# A nanobody against a GajA/Old nuclease AAA domain

An arginine stands out on the helical face of this target, a positive charge beside a stretch rich in leucine and isoleucine. The target is an endonuclease GajA/Old nuclease/RecF-like AAA domain-containing protein from Bacillota, possibly just one domain of it, and the binder is a nanobody. All structures and binding effects here come from computation, not experiment.

Target sequence: MIQNRFNQNSLYILDEPEASLSPQRQLTLLITIYELAKQGSQFIIASHSPILLGIPEAKILNFDSKEITPIDYQDTESYQITELFINNRAGLLNKLLNK

Starting nanobody: QVQLQESGGGLEQPGGSLRLSCATSGVSIDDASMGWYRQAPGKQRELVATFIIDAGTAYADFVEGRFTISRDNAKNTVYLQMNGLRPEDTAVYYCHAQFVDIRTLKPYDYWGQGTQVTVSS

Predicted complex (target, then binder):
């Protein structure tokens, strides 16, 4: 009997698993998920983290509209806002904090 | 230095219980995905149970609810409670730690030396 051959095909649902994690721990979370997925596990992840959204080969779905649509990593709000903030923090904050 | 020291293995009868411990030093178990693998003679090492940092746990299907992974952060120690032991659970059980070190940008995998679990037939 080959019952144990299905041991690697579990489904995991994670809701913002990056909450309260440092960026370094988020990278560890990313590699753990990626390696378990390569071993046959499936993950459904709700996340706003620009690190976790970058998991290789992940399909990203956008729930910010009335229709659920696929979206590329670089087009996510998490990526766009984080990139803008890091590259031009002073300029962005000046616009947001001065009317 | 990261060091993982397993203990708690031994000989048990079918249906019996054992509790494995993994005392960890050199890294906080909060910074790693800590888990247990096993290897029977002539077979490949296989996952038994692992934490996904503190986001959840994964169990191999053969565990069938018989084993429970847990941790004590104050002692920096991870446990595997093994109930309902079967002869096919006979193997060397290894503690495993996986983490990323941002200074090197590399994943690291550390393994203990293993503890033997033998379940008589």
């Amino acid at each position: 009997m080959i019952q144990n051959r299905f041991n690697q095909n579990s489904l995991y649902i994670l809701d913002e698993p990056e909450a309260s994690l440092s960026p370094q721990r988020q990278l560890t979370l990313l590699i753990t998920i990626y390696e378990l997925a390569k071993q046959g596990s499936q993950f459904i992840i709700a996340s706003h983290s620009p690190i976790l959204l970058g998991i290789p080969e992940a399909k990203i779905l956008n729930f910010d509209s009335k229709e659920i649509t696929p979206i590329d990593y670089q087009d996510t709000e998490s990526y766009q806002i984080t990139e803008l903030f890091i590259n031009n923090r002073a300029g962005l904050l000046n616009k947001l904090l001065n009317k | 230095q990261v060091q993982l020291q397993e203990s708690g293995g031994g000989l048990e009868q079918p249906g019996g219980s054992l509790r494995l411990s993994c005392a960890t030093s050199g890294v906080s178990i909060d910074d790693a995905s800590m888990g247990w693998y096993r290897q029977a003679p002539g077979k490949q090492r296989e996952l038994v149970a692992t934490f996904i940092i503190d986001a959840g746990t994964a169990y191999a299907d053969f565990v069938e609810g018989r084993f429970t992974i847990s941790r004590d952060n104050a002692k920096n120690t991870v446990y595997l409670q093994m109930n309902g032991l079967r002869p096919e659970d006979t193997a060397v059980y290894y503690c495993h730690a996986q983490f990323v070190d941002i200074r090197t940008l590399k994943p690291y995998d550390y393994w203990g030396q293993g503890t033997q679990v033998t379940v008589s037939s």

Numbering runs sequentially along each chain, with no antibody scheme. The arginine is the target's Arg25, which forms a salt bridge with Asp31 in the nanobody's CDR1. CDR2 reaches from the target's helix to neighboring strands and loops, while CDR3 lies along target Gln24 to Thr32. Every mutation is in the nanobody, and each variant is built on and compared with the working design, the best so far.

## Serine 33 to asparagine, valine 100 to methionine

Computationally, the variant carrying Asn33 and Met100 binds far less favorably than the starting design. In CDR1, Ser33 hydrogen-bonds to target Thr32, while Val100 in CDR3 rests against target Leu27 and Ile31. Both replacements are larger and may crowd the helix, but the variant cannot be placed reliably, so the cause is uncertain.

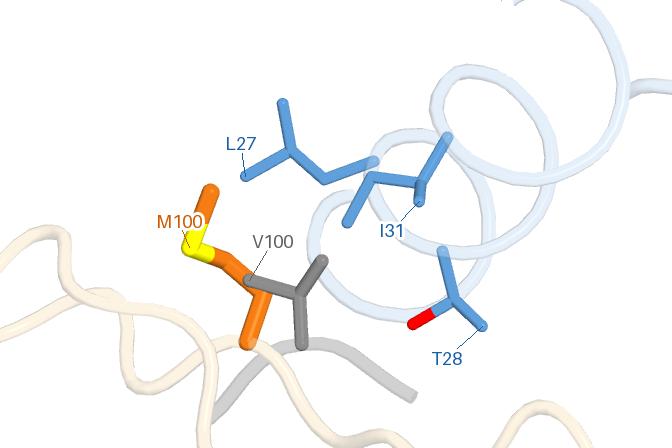
Valine 100 to methionine, with the old side chain gray, the new one orange, and target Leu27, Thr28 and Ile31 blue. These views use one predicted model apiece and draw its polar contacts as dashes; some don't hold up in repeat predictions, and the text doesn't count them.

## Glycine 56 to alanine, threonine 57 to isoleucine

With Ala56 and Ile57 in CDR2, binding should strengthen. Gly56 has no lasting contact, whereas alanine just brushes target Leu14. Ile57 grazes target Tyr12, as threonine does. Such faint contacts hardly explain the gain, though both residues restrict the backbone and might steady the loop. This variant becomes the working design.

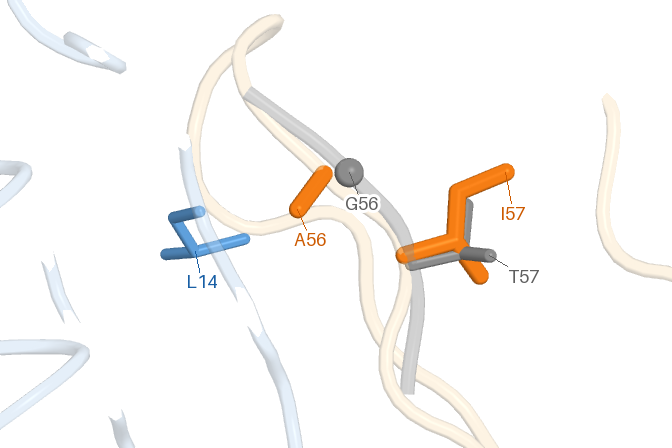
Glycine 56 to alanine and threonine 57 to isoleucine, with target Leu14.

## Isoleucine 52 to tyrosine, aspartate 54 to glutamate

Modeled here are Tyr52 and Glu54, and together they appear to impair binding severely. Ile52 sits at the center of the CDR2 interface, against target Thr32, Leu36 and Phe43, while Asp54 only skims target Leu21. No dependable binding arrangement emerges. A rigid ring with a polar tip may fit poorly in isoleucine's largely nonpolar niche.

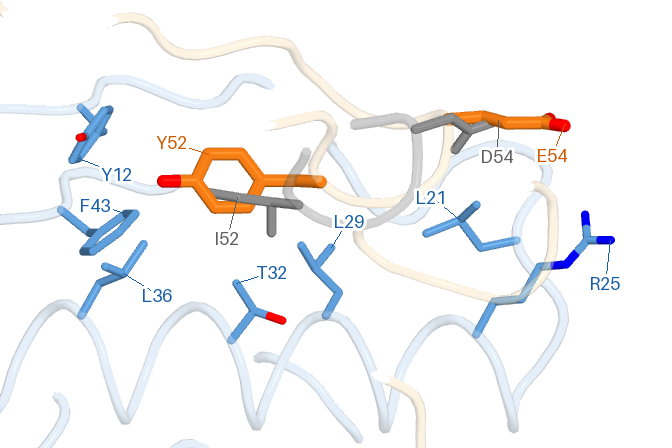
Isoleucine 52 to tyrosine and aspartate 54 to glutamate, with target residues including Leu21, Thr32, Leu36 and Phe43.

## Isoleucine 52 to tyrosine, glutamine 98 to phenylalanine

In this model, Tyr52 and Phe98 leave the nanobody much worse at binding. Gln98 in CDR3 leans on target Ile31 and hydrogen-bonds to Thr32, a bond that phenylalanine's side chain cannot make. Again the docking is unresolved. Tyr52 is common to both setbacks, which casts suspicion on it without isolating its effect.

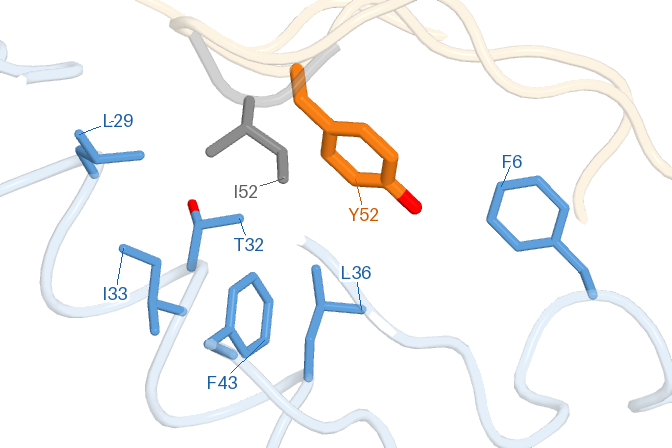
Isoleucine 52 to tyrosine, with target residues including Leu29, Thr32, Leu36 and Phe43.

## Serine 33 to aspartate, isoleucine 102 to threonine

The variant with Asp33 and Thr102 is predicted to bind far more weakly than the working design. Ser33 bonds to target Thr32, and Ile102 in CDR3 meets target Gln24 through both backbone and side chain. The new contacts cannot be read with confidence. Aspartate may bury a charge where a small hydroxyl fits, though Thr102 could also contribute.

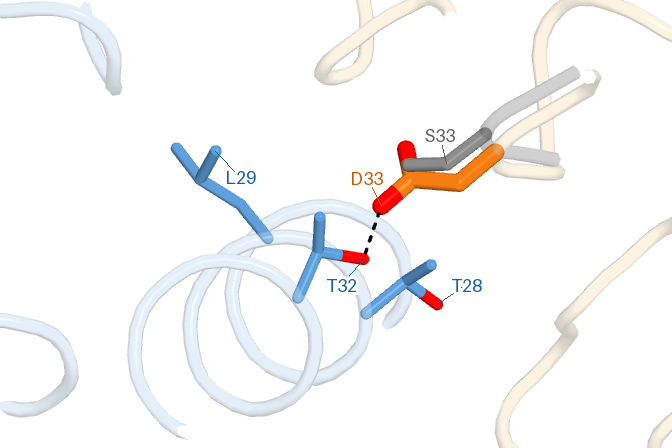
Serine 33 to aspartate, with target Thr28, Leu29 and Thr32.

## Alanine 55 to valine, alanine 58 to lysine

With Val55 and Lys58 in CDR2, predicted binding improves. Valine keeps alanine's contact with target Pro17 and adds Leu14. Lysine retains target Tyr12, reaches Leu36 and hydrogen-bonds to Ser41. Lysine plausibly suits this spot because its hydrocarbon stem can lie against nonpolar groups while its tip finds a polar partner.

Elsewhere, nanobody Tyr108 gains contact with target Ile31, and framework Asp61 loses its hydrogen bond to target Ser10. Both mutations join the working design.

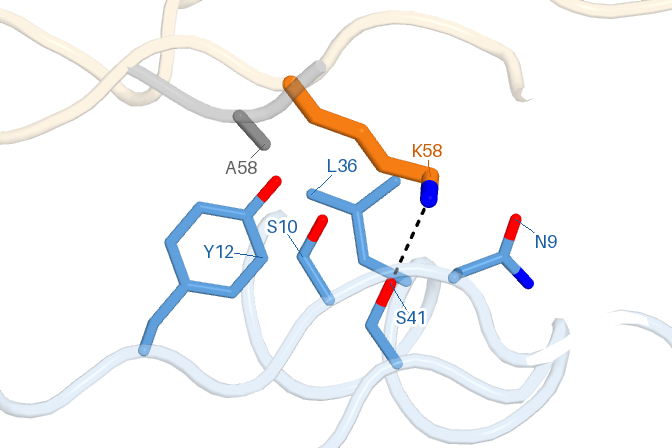
Alanine 58 to lysine, with target residues including Tyr12, Leu36 and Ser41.

## Serine 33 to valine, valine 55 to aspartate

The computed binding of the variant with Val33 and Asp55 compares very unfavorably with the working design. Val33 has no hydroxyl to offer target Thr32 and touches Thr28 instead. Asp55 gives up target Leu14 and Pro17, as might be expected of a charge facing nonpolar groups. The nanobody shifts, gaining some contacts through Ile52 and Ile53 but losing others, including Asp31's salt bridge to target Arg25.

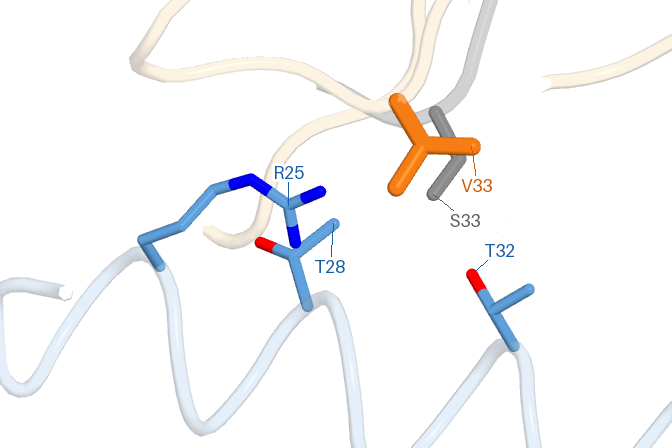
Serine 33 to valine, with target Arg25, Thr28 and Thr32.

## Isoleucine 53 to leucine, isoleucine 102 to tyrosine

When Leu53 and Tyr102 are introduced, binding should tighten. In the working design, Ile53 contacts target Thr28 and Leu29. Leucine, which branches farther from the backbone, keeps Leu29 and trades Thr28 for Leu21 and Arg25, perhaps filling that space better.

Ile102 by now only grazes target Gln24, whereas Tyr102 makes a backbone hydrogen bond to it, so the ring's own role is unclear. Nanobody Ile52 also gains target Tyr12. Both mutations are carried forward.

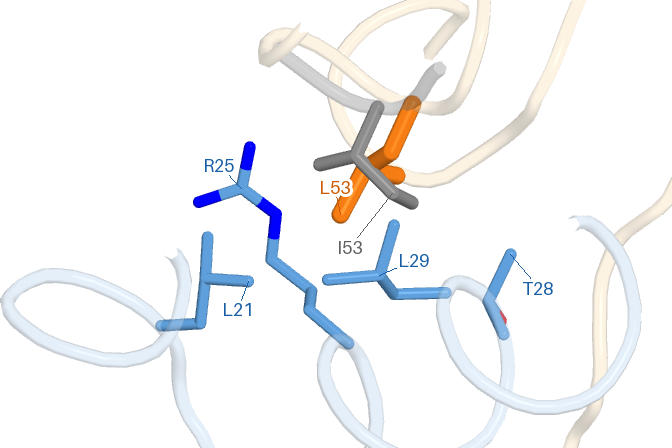
Isoleucine 53 to leucine, with target Leu21, Arg25, Thr28 and Leu29.

## Aspartate 31 to glycine, phenylalanine 99 to leucine

The combination of Gly31 and Leu99 appears, in the model, to damage binding greatly. Glycine removes the carboxylate that pairs with target Arg25. Phe99 in CDR3 is only marginally in touch with target Gln24 and Thr28, but may support its own loop. The missing salt bridge is a likely cause, although the variant finds no trustworthy placement to confirm it.

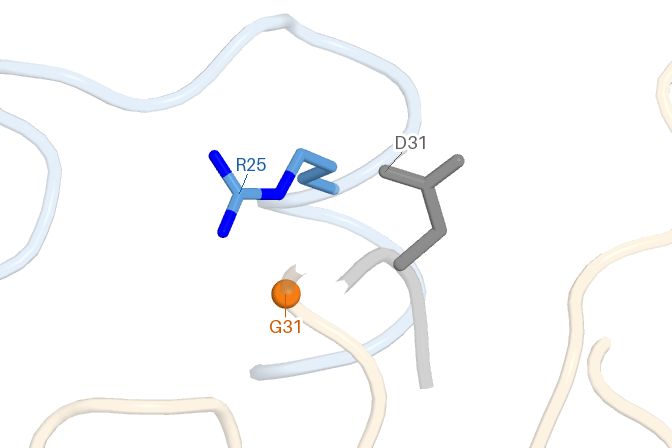
Aspartate 31 to glycine beside target Arg25, with the variant laid onto the earlier design's pose.

## Leucine 53 to proline, tyrosine 102 to phenylalanine

In the model, Pro53 and Phe102 make the nanobody a much poorer binder. Proline loses leucine's contacts with target Leu21 and Arg25 and merely brushes Leu29 and Thr32. Despite some new contacts elsewhere, nanobody Asp54 loses a salt bridge it now makes with target Arg25, and Thr50 leaves target Leu36. Phe102 keeps the backbone bond to target Gln24 and also rests against it, so the short, rigid proline is the likelier culprit.

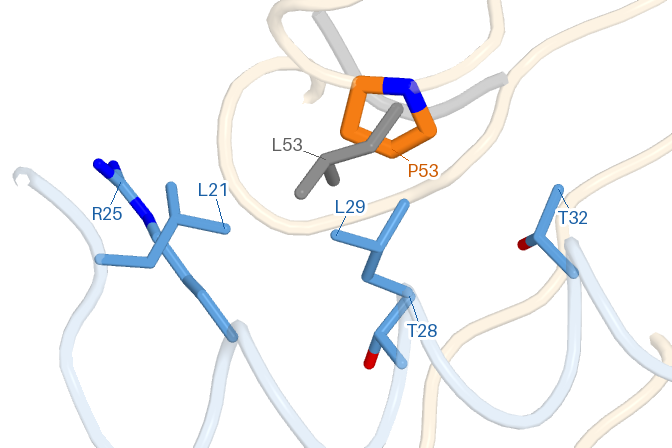
Leucine 53 to proline, with target residues including Leu21, Arg25, Leu29 and Thr32.

## Alanine 56 to leucine, aspartate 101 to threonine

The variant with Leu56 and Thr101 is expected to bind much less strongly than the working design. Ala56 now lies against target Tyr12, and leucine adds Leu14. In CDR3, position 101 skims target Gln24 with either side chain.

Other contacts rearrange. Some appear, but nanobody Thr50, Ile52 and Val100 lose their packing against target Leu36, Tyr12 and Thr28, respectively. Leucine's bulk may lever the nanobody out of position, or Asp101 may help shape CDR3.

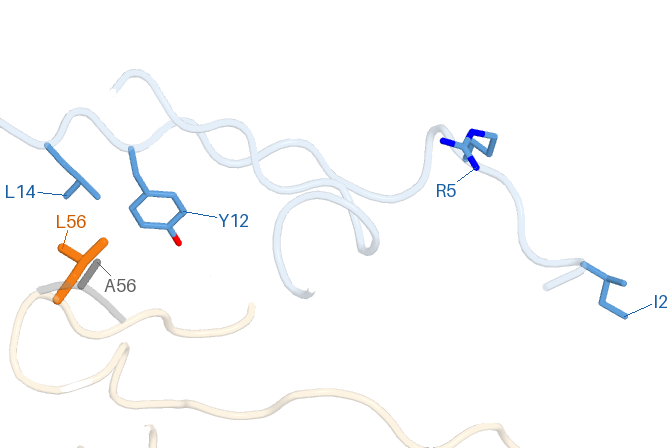
Alanine 56 to leucine, with target Ile2, Arg5, Tyr12 and Leu14.

## Leucine 53 to tyrosine, tyrosine 59 to glutamine

With Tyr53 and Gln59 in CDR2, predicted binding worsens sharply, and the complex cannot be modeled with confidence. Leu53 nestles among target Leu21, Arg25 and Leu29, where an aromatic ring may be too large. Tyr59 has no persistent target contact, so any effect of replacing it is probably indirect.

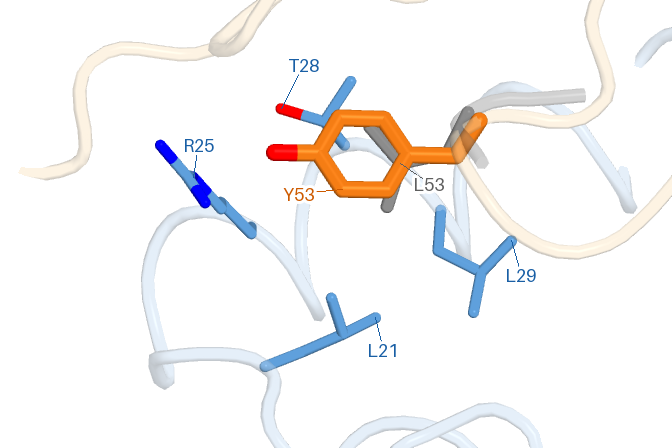
Leucine 53 to tyrosine, with target Leu21, Arg25, Thr28 and Leu29.

## Phenylalanine 99 to proline, tyrosine 102 to lysine

Computationally, the nanobody carrying Pro99 and Lys102 falls far behind the working design, and its position on the target is uncertain. Phe99 has little direct contact, and Tyr102 bonds to target Gln24 through its backbone. Proline could distort the loop that presents this backbone, while lysine adds positive charge in the neighborhood of target Arg25. Neither explanation is tested separately.

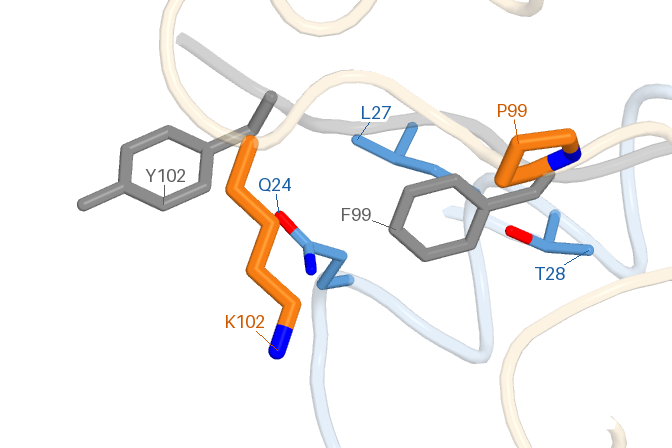
Phenylalanine 99 to proline and tyrosine 102 to lysine near target Gln24, Leu27 and Thr28, with the variant laid onto the earlier design's pose.

## Valine 100 to leucine, tyrosine 108 to glutamine

When Leu100 and Gln108 are placed in CDR3, binding should weaken greatly. Leucine preserves much of valine's role, contacting target Leu27 and Ile31 and keeping the backbone bond to Thr28, while adding one to Gln24. Tyr108 lies against target Ile31 and hydrogen-bonds to Glu35, and glutamine sustains neither contact. Losing tyrosine's combination of ring and hydroxyl is the more evident explanation.

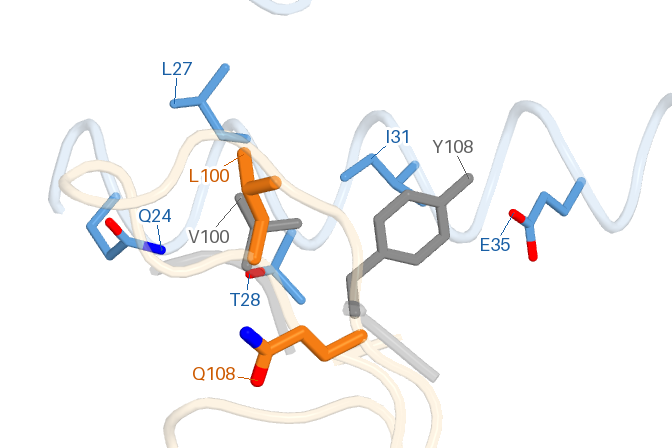
Valine 100 to leucine and tyrosine 108 to glutamine, with target Gln24, Leu27, Thr28, Ile31 and Glu35.

## Valine 55 to leucine, lysine 58 to glutamate

Modeled in this case are Leu55 and Glu58, which appear to impair binding. Leucine leaves target Leu14 and Pro17 for Leu29, suggesting that size matters here as well as hydrophobicity. Glutamate still touches target Tyr12 and hydrogen-bonds to both it and Ser41, but loses Leu36. The added polar contact does not seem to repay the lost packing.

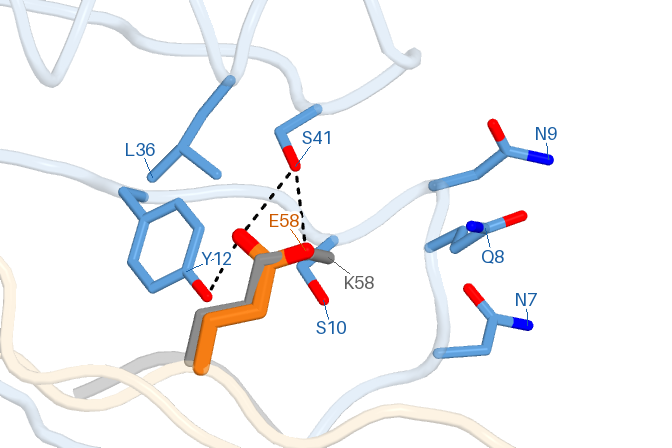
Lysine 58 to glutamate, with target residues including Tyr12, Leu36 and Ser41.

## Aspartate 30 to asparagine, lysine 58 to serine

In this model, Asn30 and Ser58 leave the nanobody far worse at binding. Asn30 in CDR1 keeps the backbone bond to target Arg25 but removes a nearby negative charge. Serine stays against target Tyr12 and hydrogen-bonds to it and Gln8, yet no longer reaches Leu36 or Ser41. Nanobody Tyr108 also loses target Ile31 and Glu35, although Gln98 picks up Glu35. The penalty may therefore be spread across the interface.

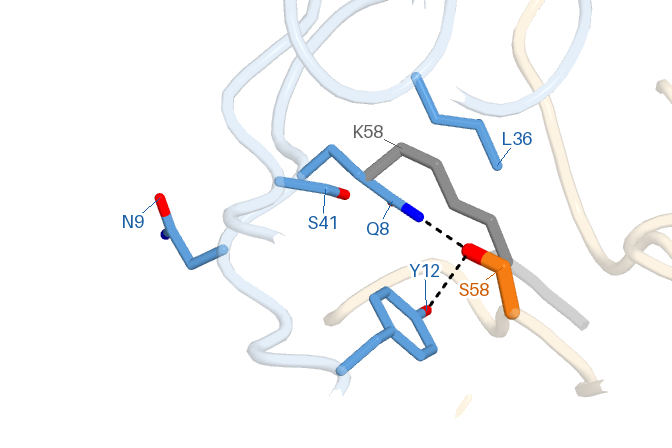
Lysine 58 to serine, with target Gln8, Asn9, Tyr12, Leu36 and Ser41.

## The final design

The best design overall carries Leu53, Val55, Ala56, Ile57, Lys58 and Tyr102. It is predicted to bind far better than the starting nanobody, with a confidently modeled interface.

Final nanobody: QVQLQESGGGLEQPGGSLRLSCATSGVSIDDASMGWYRQAPGKQRELVATFILDVAIKYADFVEGRFTISRDNAKNTVYLQMNGLRPEDTAVYYCHAQFVDYRTLKPYDYWGQGTQVTVSS

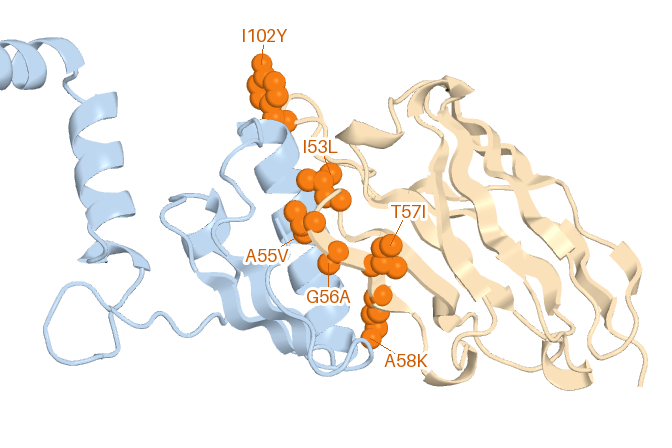
The whole final complex, with the target pale blue, the nanobody pale orange and the side chains that differ from the start as orange spheres.

## What this target wants from a binder

Because the mutations come in pairs, preferences at single positions are inferences. The predictions favor a CDR2 of closely fitted aliphatic side chains: Ile52 against target Tyr12, Thr32, Leu36 and Phe43; Leu53 against Leu21, Arg25 and Leu29; Val55 against Leu14 and Pro17; and a small Ala56 against Tyr12. Nanobody position 58 seems to need a long side chain with a polar tip, such as lysine, spanning target Tyr12, Leu36 and Ser41.

Along the helix, they favor the acidic Asp31 and Asp54 beside target Arg25, and the hydrogen-bonding Ser33 and Gln98 at target Thr32. CDR3 does best with a compact Val100 against target Leu27 and Ile31, backbone bonds to Gln24 and Thr28, and Tyr108 bridging Ile31 and Glu35.

The predictions argue against tyrosine at nanobody positions 52 or 53, proline at 53 or 99, aspartate at 55, leucine at 55 or 56, and a shorter side chain at 58. They also discourage replacing Asp31, Ser33, Phe99 or Tyr108, since a new contact in one place can easily cost established ones elsewhere.